# Side-chain substitutions in a minibinder against a mussel perlucin-like protein

The target was a perlucin-like protein from the mussel Mytilus, and the sequence used may represent a single domain of it.

Target sequence: MQTDSKWGIYEPEKACPNDWDLFQSYCYYFSVDESNWTDSKSSCQNQESMLAEVVSTEQLAFLTTKAGEYGSKFYFLGGSDIVTEGEWIWTTSRTNFTVTNWTPSAPSDDKGKENCLEMRKGAGYQWNDVHCDKNKTYICQRPLL

The site combined helical Q45 and N46 with strand residues Y26, Q141, R142 and P143. The rest lay in loops: Y10, E13, Q24, S25, E48 to M50, E53, V55, S56, T92, S93 and the C-terminal L144 and L145.

The binder had 67 residues and initially could not be placed on the target with confidence.

Starting sequence: VHGHHHHRHHRRRHSSSRRERRERYERIALYIQRLIEMLKQGKLSPPQQRQAPFYLRFLIDLLKQFQ

Predicted starting complex, target first:
């Protein structure tokens, strides 16, 4: 974390807020409250953040490790195939997945209704598609101020 | 809102809501500024540098809700 006076115009952010974890200049919040996917996305937005979007294997490893440390059974991420069935995208960035961690049987998309992305404790936090109306804990991300 | 304990009259509730919106607007603007500076200074990993323009678009769209 850079904390020097190089930023001159404003006081640089020295650390993530309480209860957020730092990784590579981003802060991550692992919720304790459960919400459906849409409300989880809104909850992140209300904290000037977004549902986490995985763009590197290093980030994936970090999220997987922290998920295990906190121990919730499930965490929503920011991926969905709501727009085009079977085509998974990161919904805030509108980009395709370049890093994945699906369980061997996922995505299954039972009856075209499992359109939201979760990490599952029971699968070592590998990824699963789930109904978007299920209530899960979730992960927010935002840049370090 | 209570006016004489300075908290709970309708006018004070309206002012408190306006203050909250202003504070959030200013916070979002600060995040945009800081993310732009981080991009200029190379403070993000290459994958995060590729992600940052989309997060900036999100923040800018969010900021438009207050205009």
């Amino acid at each position: 974390m850079q904390t020097d006076s190089k930023w001159g115009i404003y006081e640089p952010e020295k650390a993530c807020p309480n209860d957020w974890d730092l990784f590579q200049s981003y802060c991550y919040y692992f919720s304790v409250d459960e919400s459906n996917w849409t409300d989880s996305k809104s909850s992140c937005q209300n904290q000037e953040s977004m549902l986490a979007e995985v763009v590197s294997t290093e980030q994936l490893a970090f999220l997987t490790t922290k998920a295990g440390e906190y121990g919730s059974k499930f965490y929503f991420l920011g991926g969905s195939d709501i727009v085009t069935e079977g085509e998974w995208i990161w919904t805030t960035s509108r980009t395709n997945f370049t890093v994945t961690n699906w369980t061997p049987s996922a995505p299954s998309d039972d009856k075209g209704k499992e359109n939201c992305l979760e990490m599952r404790k029971g699968a070592g936090y590998q990824w699963n598609d789930v109904h978007c109306d299920k209530n899960k804990t979730y992960i927010c991300q935002r840049p370090l101020l | 809102v209570h006016g004489h304990h300075h908290h709970r009259h309708h006018r004070r509730r309206h002012s408190s809501s306006r203050r909250e919106r202003r504070e959030r607007y200013e916070r979002i603007a600060l995040y945009i500024q800081r993310l732009i500076e981080m991009l200029k200074q190379g403070k993000l990993s290459p994958p995060q540098q590729r992600q940052a323009p989309f997060y900036l678009r999100f923040l800018i769209d969010l900021l438009k809700q207050f205009q």

All structures and binding outcomes described here were computed, not measured. Each step made one or more substitutions in the parent, meaning the best design up to that point, and was compared with it.

## The target's E48 region and N-terminal loop

Step 1 introduced L62->R in binder helix 2, and the result was an improvement in predicted binding. With leucine there had been no reliable pose, and so no contacts to compare. The arginine formed a salt bridge with target E48 and a hydrogen bond to the backbone of target Q45. A long, positively charged donor probably suited this polar patch better than a hydrocarbon side chain. The variant became the parent.

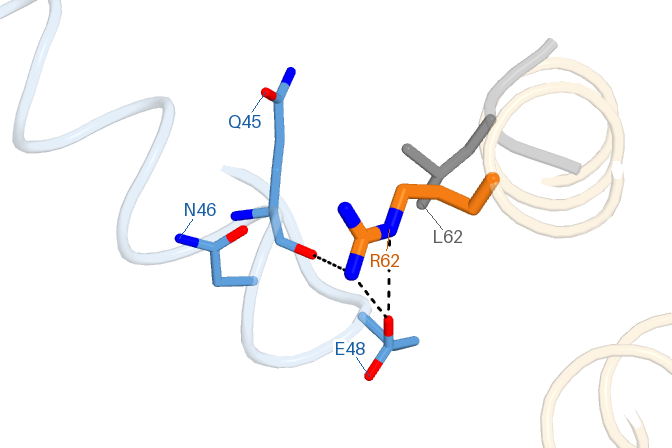
L62->R near target Q45, N46 and E48, with the old side chain in gray, the new one in orange and target residues in blue. These views use one predicted model apiece and draw its polar contacts as dashes; only those that persist from model to model count as bonds in the text.

Carrying L30->F in helix 1, the step 2 binder was predicted to bind much like the parent. The leucine had only grazed target I9 and E11, whereas the larger ring lay against target Y10, E11 and P12. Binder E26 also reached target Y10, while binder L35 lost contact with target L145. The extra packing on this loop brought no net gain, and L30 was retained.

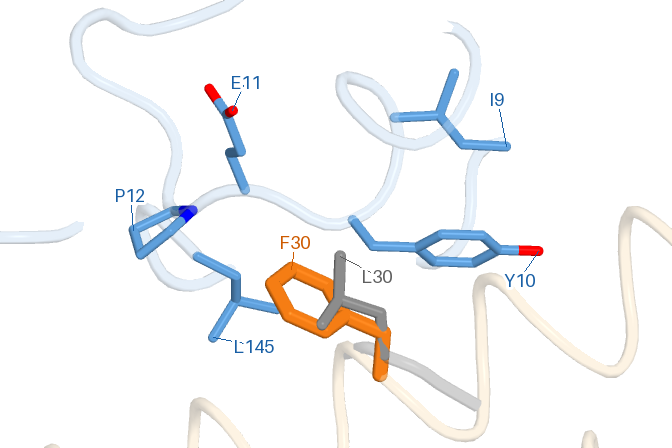
L30->F beside target I9, Y10, E11 and P12.

## Binder helix 2 along target E53, V55 and S93

Of the parent and the step 3 variant, F54->S, neither was the better predicted binder. Both the phenylalanine and the serine rested on target S93 from helix 2. The aromatic ring therefore seemed dispensable against this small polar residue, but the parent stayed as it was.

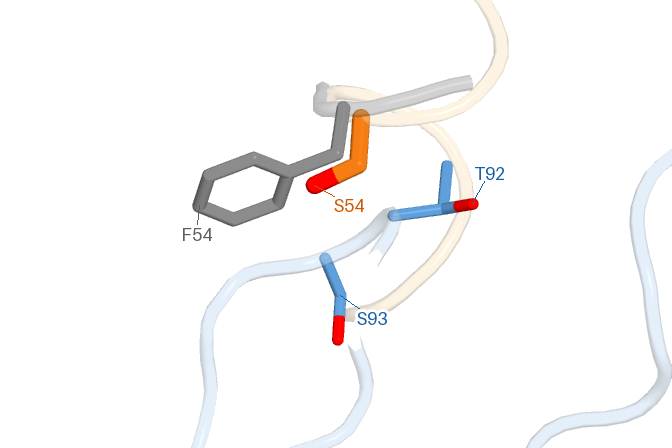
F54->S next to target T92 and S93.

In step 4, the prediction was that Q51->M left binding about unchanged. The glutamine, also in helix 2, had hydrogen-bonded to the backbone of target E53 and packed against target V55. Methionine could not keep that bond but lay against target E53, V55 and S93. Elsewhere, binder F58 met target S49, and binder L35 left target L145. Broader packing may have offset the lost polar interaction. The substitution was not adopted.

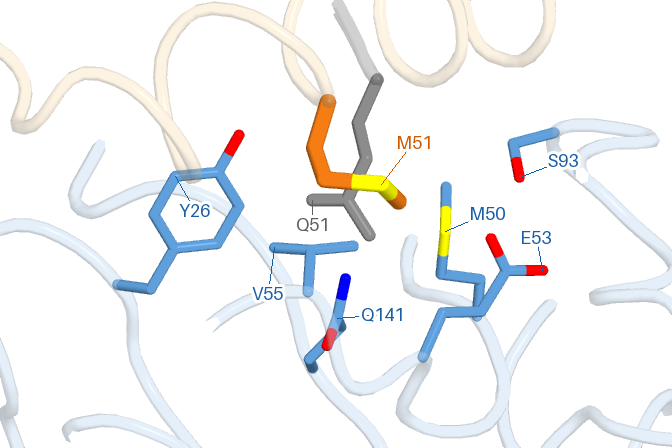
Q51->M among target E53, V55, S93 and Q141.

With F54->A in place in step 5, predicted binding stayed level. Even a methyl group kept the contact with target S93 that the ring had made, consistent with the serine result. The parent again kept F54.

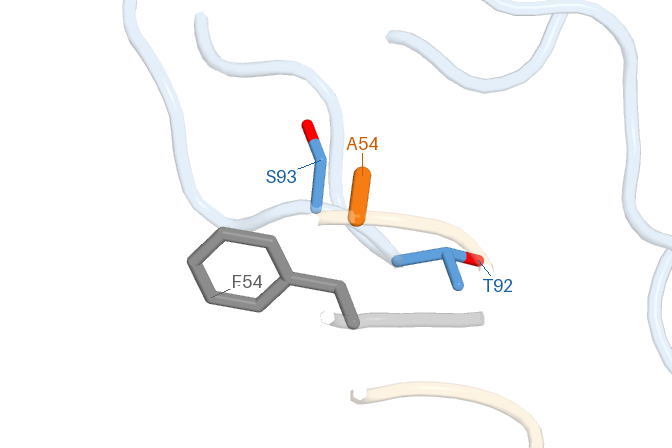
F54->A next to target T92 and S93.

## Binder helix 1 and the target's C-terminus

Step 6 introduced Y31->F and produced a decline in predicted binding. The tyrosine had packed against target E48 and L145. Phenylalanine kept these contacts and added target R142, while binder L35 lost target L145, as it had in steps 2 and 4 without a penalty. The contacts thus gave no clear explanation, although the hydroxyl may have suited a position between charged target residues. Y31 was kept.

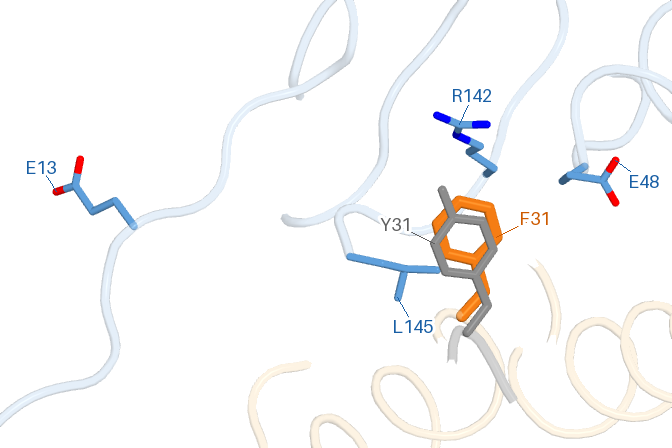
Y31->F amid target E13, E48, R142 and L145.

Carrying L35->T/L39->I, the step 7 binder was predicted to bind far better than the parent. L35 had rested on target L145, which the smaller threonine scarcely reached, and neither residue at binder position 39 had a persistent target contact. The gains appeared elsewhere: binder R34 packed against target Y10, binder M38 against target P143, and binder Q51 hydrogen-bonded to target Q141. The pair may have let the helices settle more closely on the target, but their separate contributions were not resolved. Both were carried forward.

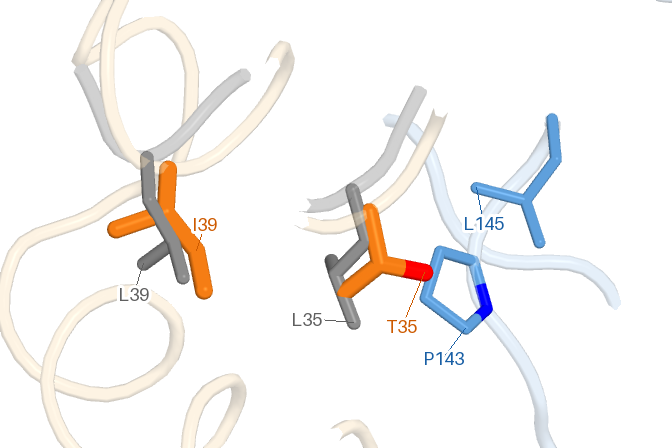
L35->T/L39->I with target P143 and L145.

Of the new parent and the step 8 variant, R34->V/Q51->D, the better predicted binder was the parent. R34 had packed against target Y10 and L145 and hydrogen-bonded to the backbones of target E11 and L145, whereas valine kept only the L145 packing. At binder position 51, aspartate bonded to target Y26 in place of Q141.

The pose also shifted. Binder Q48 gained contacts with target S25 and P143, but binder R24 lost its salt bridge to target E48, binder Y31 left target L145 and binder M38 left target P143. The decline could not be assigned to either substitution alone, and both were dropped.

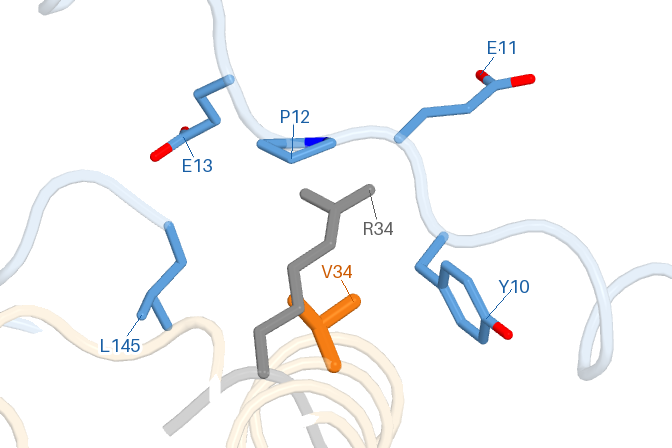
R34->V near target Y10, E11 and L145.

In step 9, R34->Q on its own was predicted to weaken binding. Glutamine still touched target L145 but made neither the Y10 contact nor the backbone hydrogen bonds. Binder P47 picked up target S56, and binder Y55 lost target M50. Polarity alone appeared insufficient, suggesting that arginine's reach or charge was needed to link the two ends of the target chain. R34 remained.

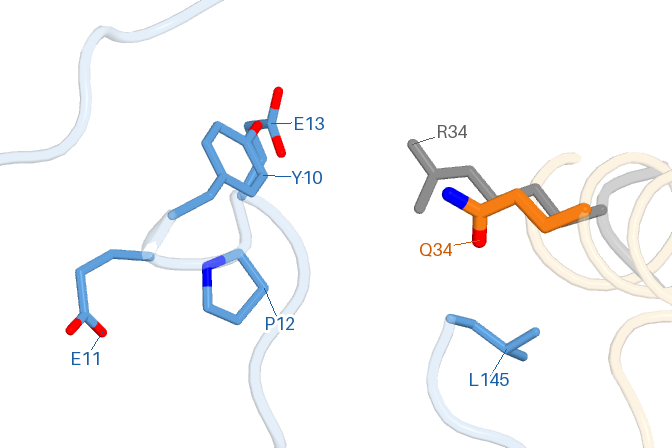
R34->Q near target Y10, E11 and L145.

## The surface from target Q45 to S49

With F58->M in place in step 10, predicted binding rose. The phenylalanine in helix 2 had lain against target Q45 and E48, while methionine contacted target Q45, S49 and T92. Binder L59 now packed against target E48, binder M38 reached target L145, and binder Y31 hydrogen-bonded to target R142. A slimmer, flexible side chain probably fitted this uneven surface better than a rigid ring and let other residues approach. This variant became the parent.

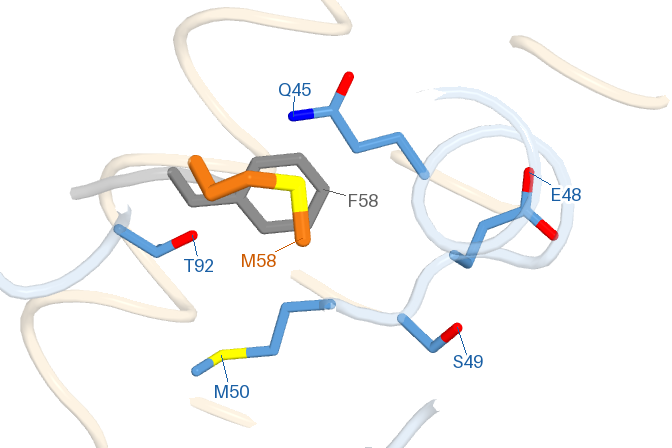
F58->M with target Q45, E48, S49 and T92.

Step 11 introduced R24->L in helix 1, and a decline in predicted binding followed. The arginine had packed against target N46 and formed a salt bridge with target E48, which leucine only brushed. Binder Q51, F54 and R62 gained packing on target M50, T92 and N46, respectively, but Q51 lost its bond to the target E53 backbone. As in step 1, arginine fared better than leucine near target E48, probably through charge pairing. R24 was kept.

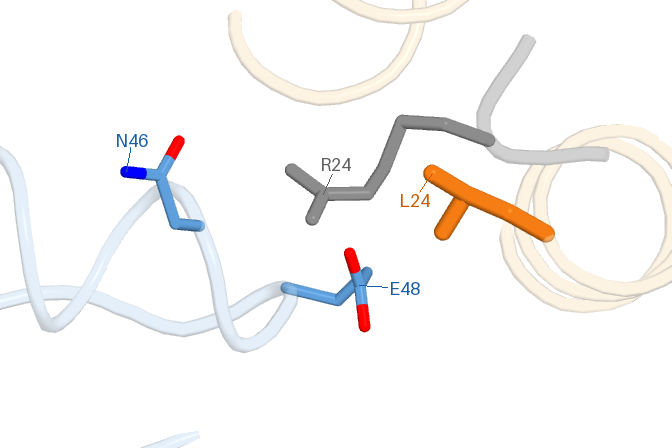
R24->L beside target N46 and E48.

## Around the perimeter of the site

Carrying R34->D, the step 12 binder was predicted to bind worse than the parent. Aspartate retained packing on target L145 but lost arginine's hydrogen bond to that residue's backbone and its contact with target Y10. Binder M38 also lost target L145. Like valine and glutamine, aspartate is shorter than arginine and lacks its positive charge, and it may additionally have been disfavored by the acidic target residues nearby. It was not adopted.

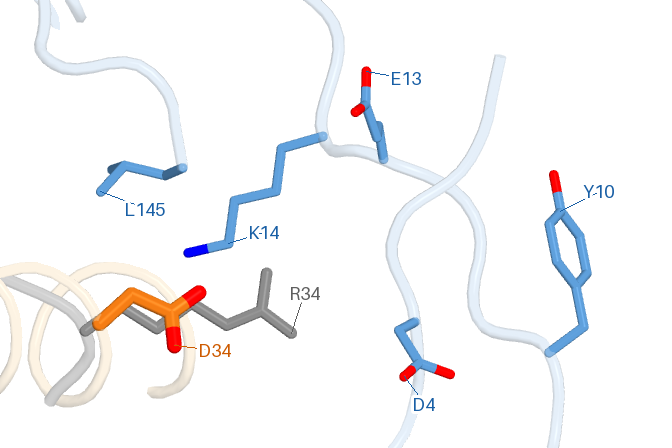
R34->D near target D4, Y10, E13 and L145.

Of the parent and the step 13 variant, P47->L/R50->K, the parent was predicted to bind better. P47, early in helix 2, had rested on target V55, whereas leucine met target Y26 in a shifted pose. Neither residue at binder position 50 held a lasting target contact.

Binder Y31 and R34 gained a hydrogen bond and a salt bridge, respectively, with target E13, but lost packing and backbone bonding at target L145. Binder I28 left target E48, and binder R27 approached the like-charged target R142. Removing the rigid proline could have altered the seating of the helix, though the two substitutions were not separated. Neither was kept.

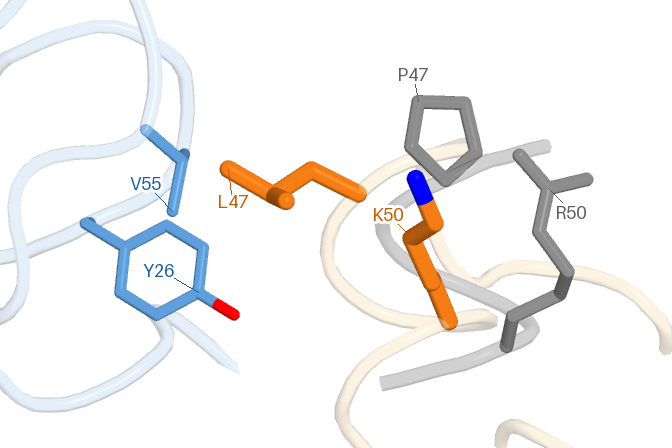
P47->L/R50->K with target Y26 and V55, the old binder superimposed on the new pose.

In step 14, the prediction was that I28->Y weakened binding sharply. Tyrosine preserved isoleucine's packing against target E48 and added a hydrogen bond to the target Q45 backbone, but binder Y31 lost its bond to target R142. That exchange hardly accounted for so large a drop, and the bulky ring may also have disturbed the fit of helix 1. I28 stayed.

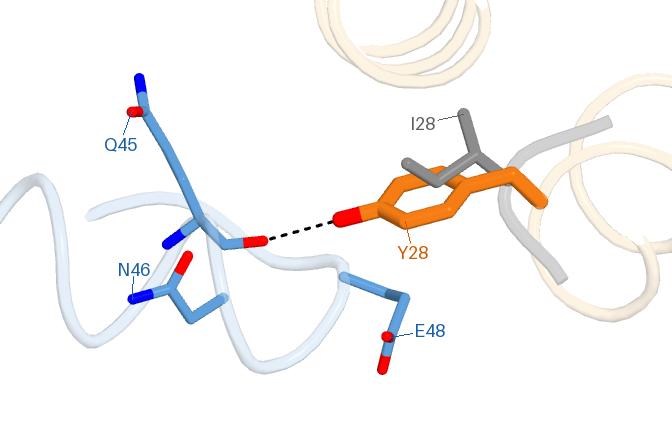
I28->Y beside target Q45, N46 and E48.

With F54->M in place in step 15, predicted binding fell. Methionine touched target S93 just as phenylalanine had, so the contacts did not explain the result. Serine and alanine had been tolerated here, but in an earlier parent, which limited the comparison. F54 was retained.

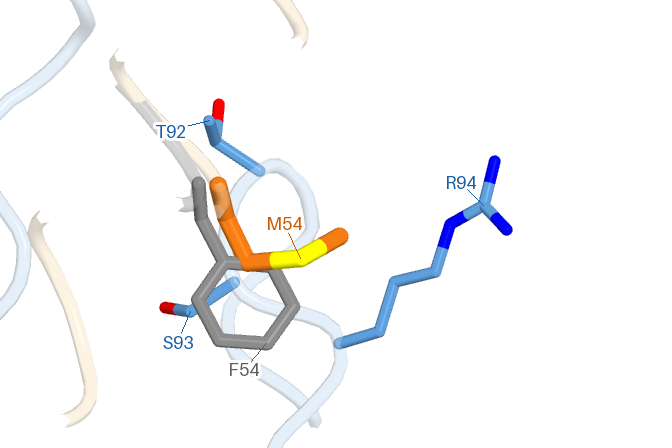
F54->M near target T92, S93 and R94.

Step 16 introduced M38->A in helix 1 and gave a large decline in predicted binding. Methionine had covered target P143 and L145, whereas alanine made only marginal contact with L145. The truncation probably left this nonpolar patch poorly covered, and M38 was kept.

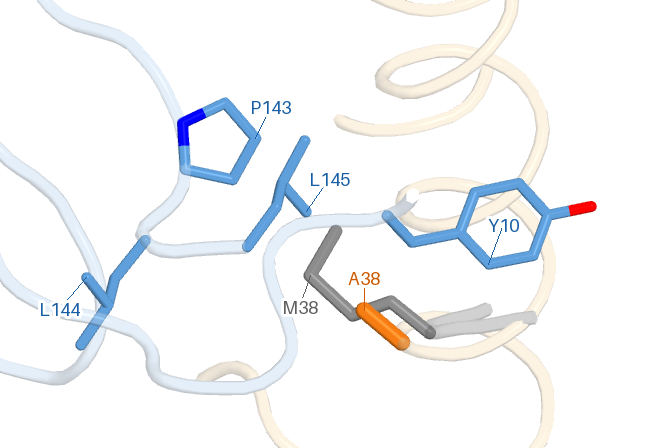
M38->A with target P143, L144 and L145.

## The resulting interface

The best design overall was the step 10 variant, which carried L35->T/L39->I/F58->M/L62->R. It was predicted to bind far better than the starting design, and its interface was modelled with confidence.

Final sequence: VHGHHHHRHHRRRHSSSRRERRERYERIALYIQRTIEMIKQGKLSPPQQRQAPFYLRMLIDRLKQFQ

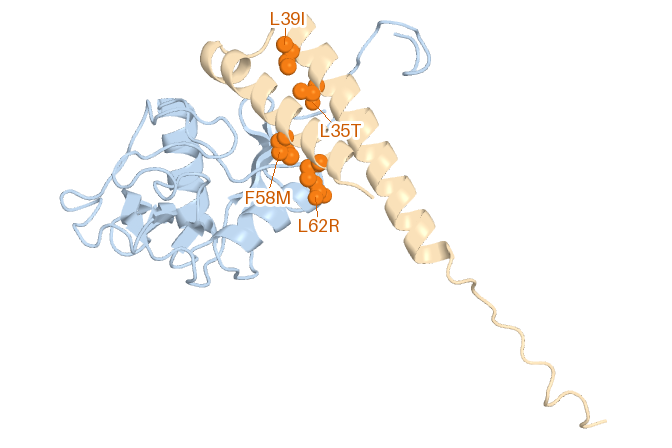
The final complex, with the target in pale blue, the binder in pale orange and side chains that differ from the start as orange spheres.

Around target Q45, N46 and E48, the predictions favored arginine at binder positions 24 and 62. In the final model, R24 supplied the salt bridge to target E48, while R62 packed against target Q45 and hydrogen-bonded to target N46. This region also favored isoleucine over tyrosine at binder position 28, and flexible methionine over phenylalanine at 58.

At the target's C-terminus, the predictions favored a long nonpolar side chain at binder position 38, tyrosine at 31 to pack and hydrogen-bond with target R142, and arginine at 34 to span target Y10 and L145. Binder T35 and I39 were favored as a pair despite little direct contact. In helix 2, binder Q51 bonded to target Q141 and the E53 backbone, although methionine had been tolerated there earlier. Binder Y55 lay across target E48, M50, R142, P143 and L145, but was never varied.

The predictions argued most strongly against a bulky ring at binder position 28 and truncation at 38. They also disfavored losing the arginine at 24 or 34, removing the hydroxyl at 31, placing methionine at 54, and both double substitutions that shifted the pose.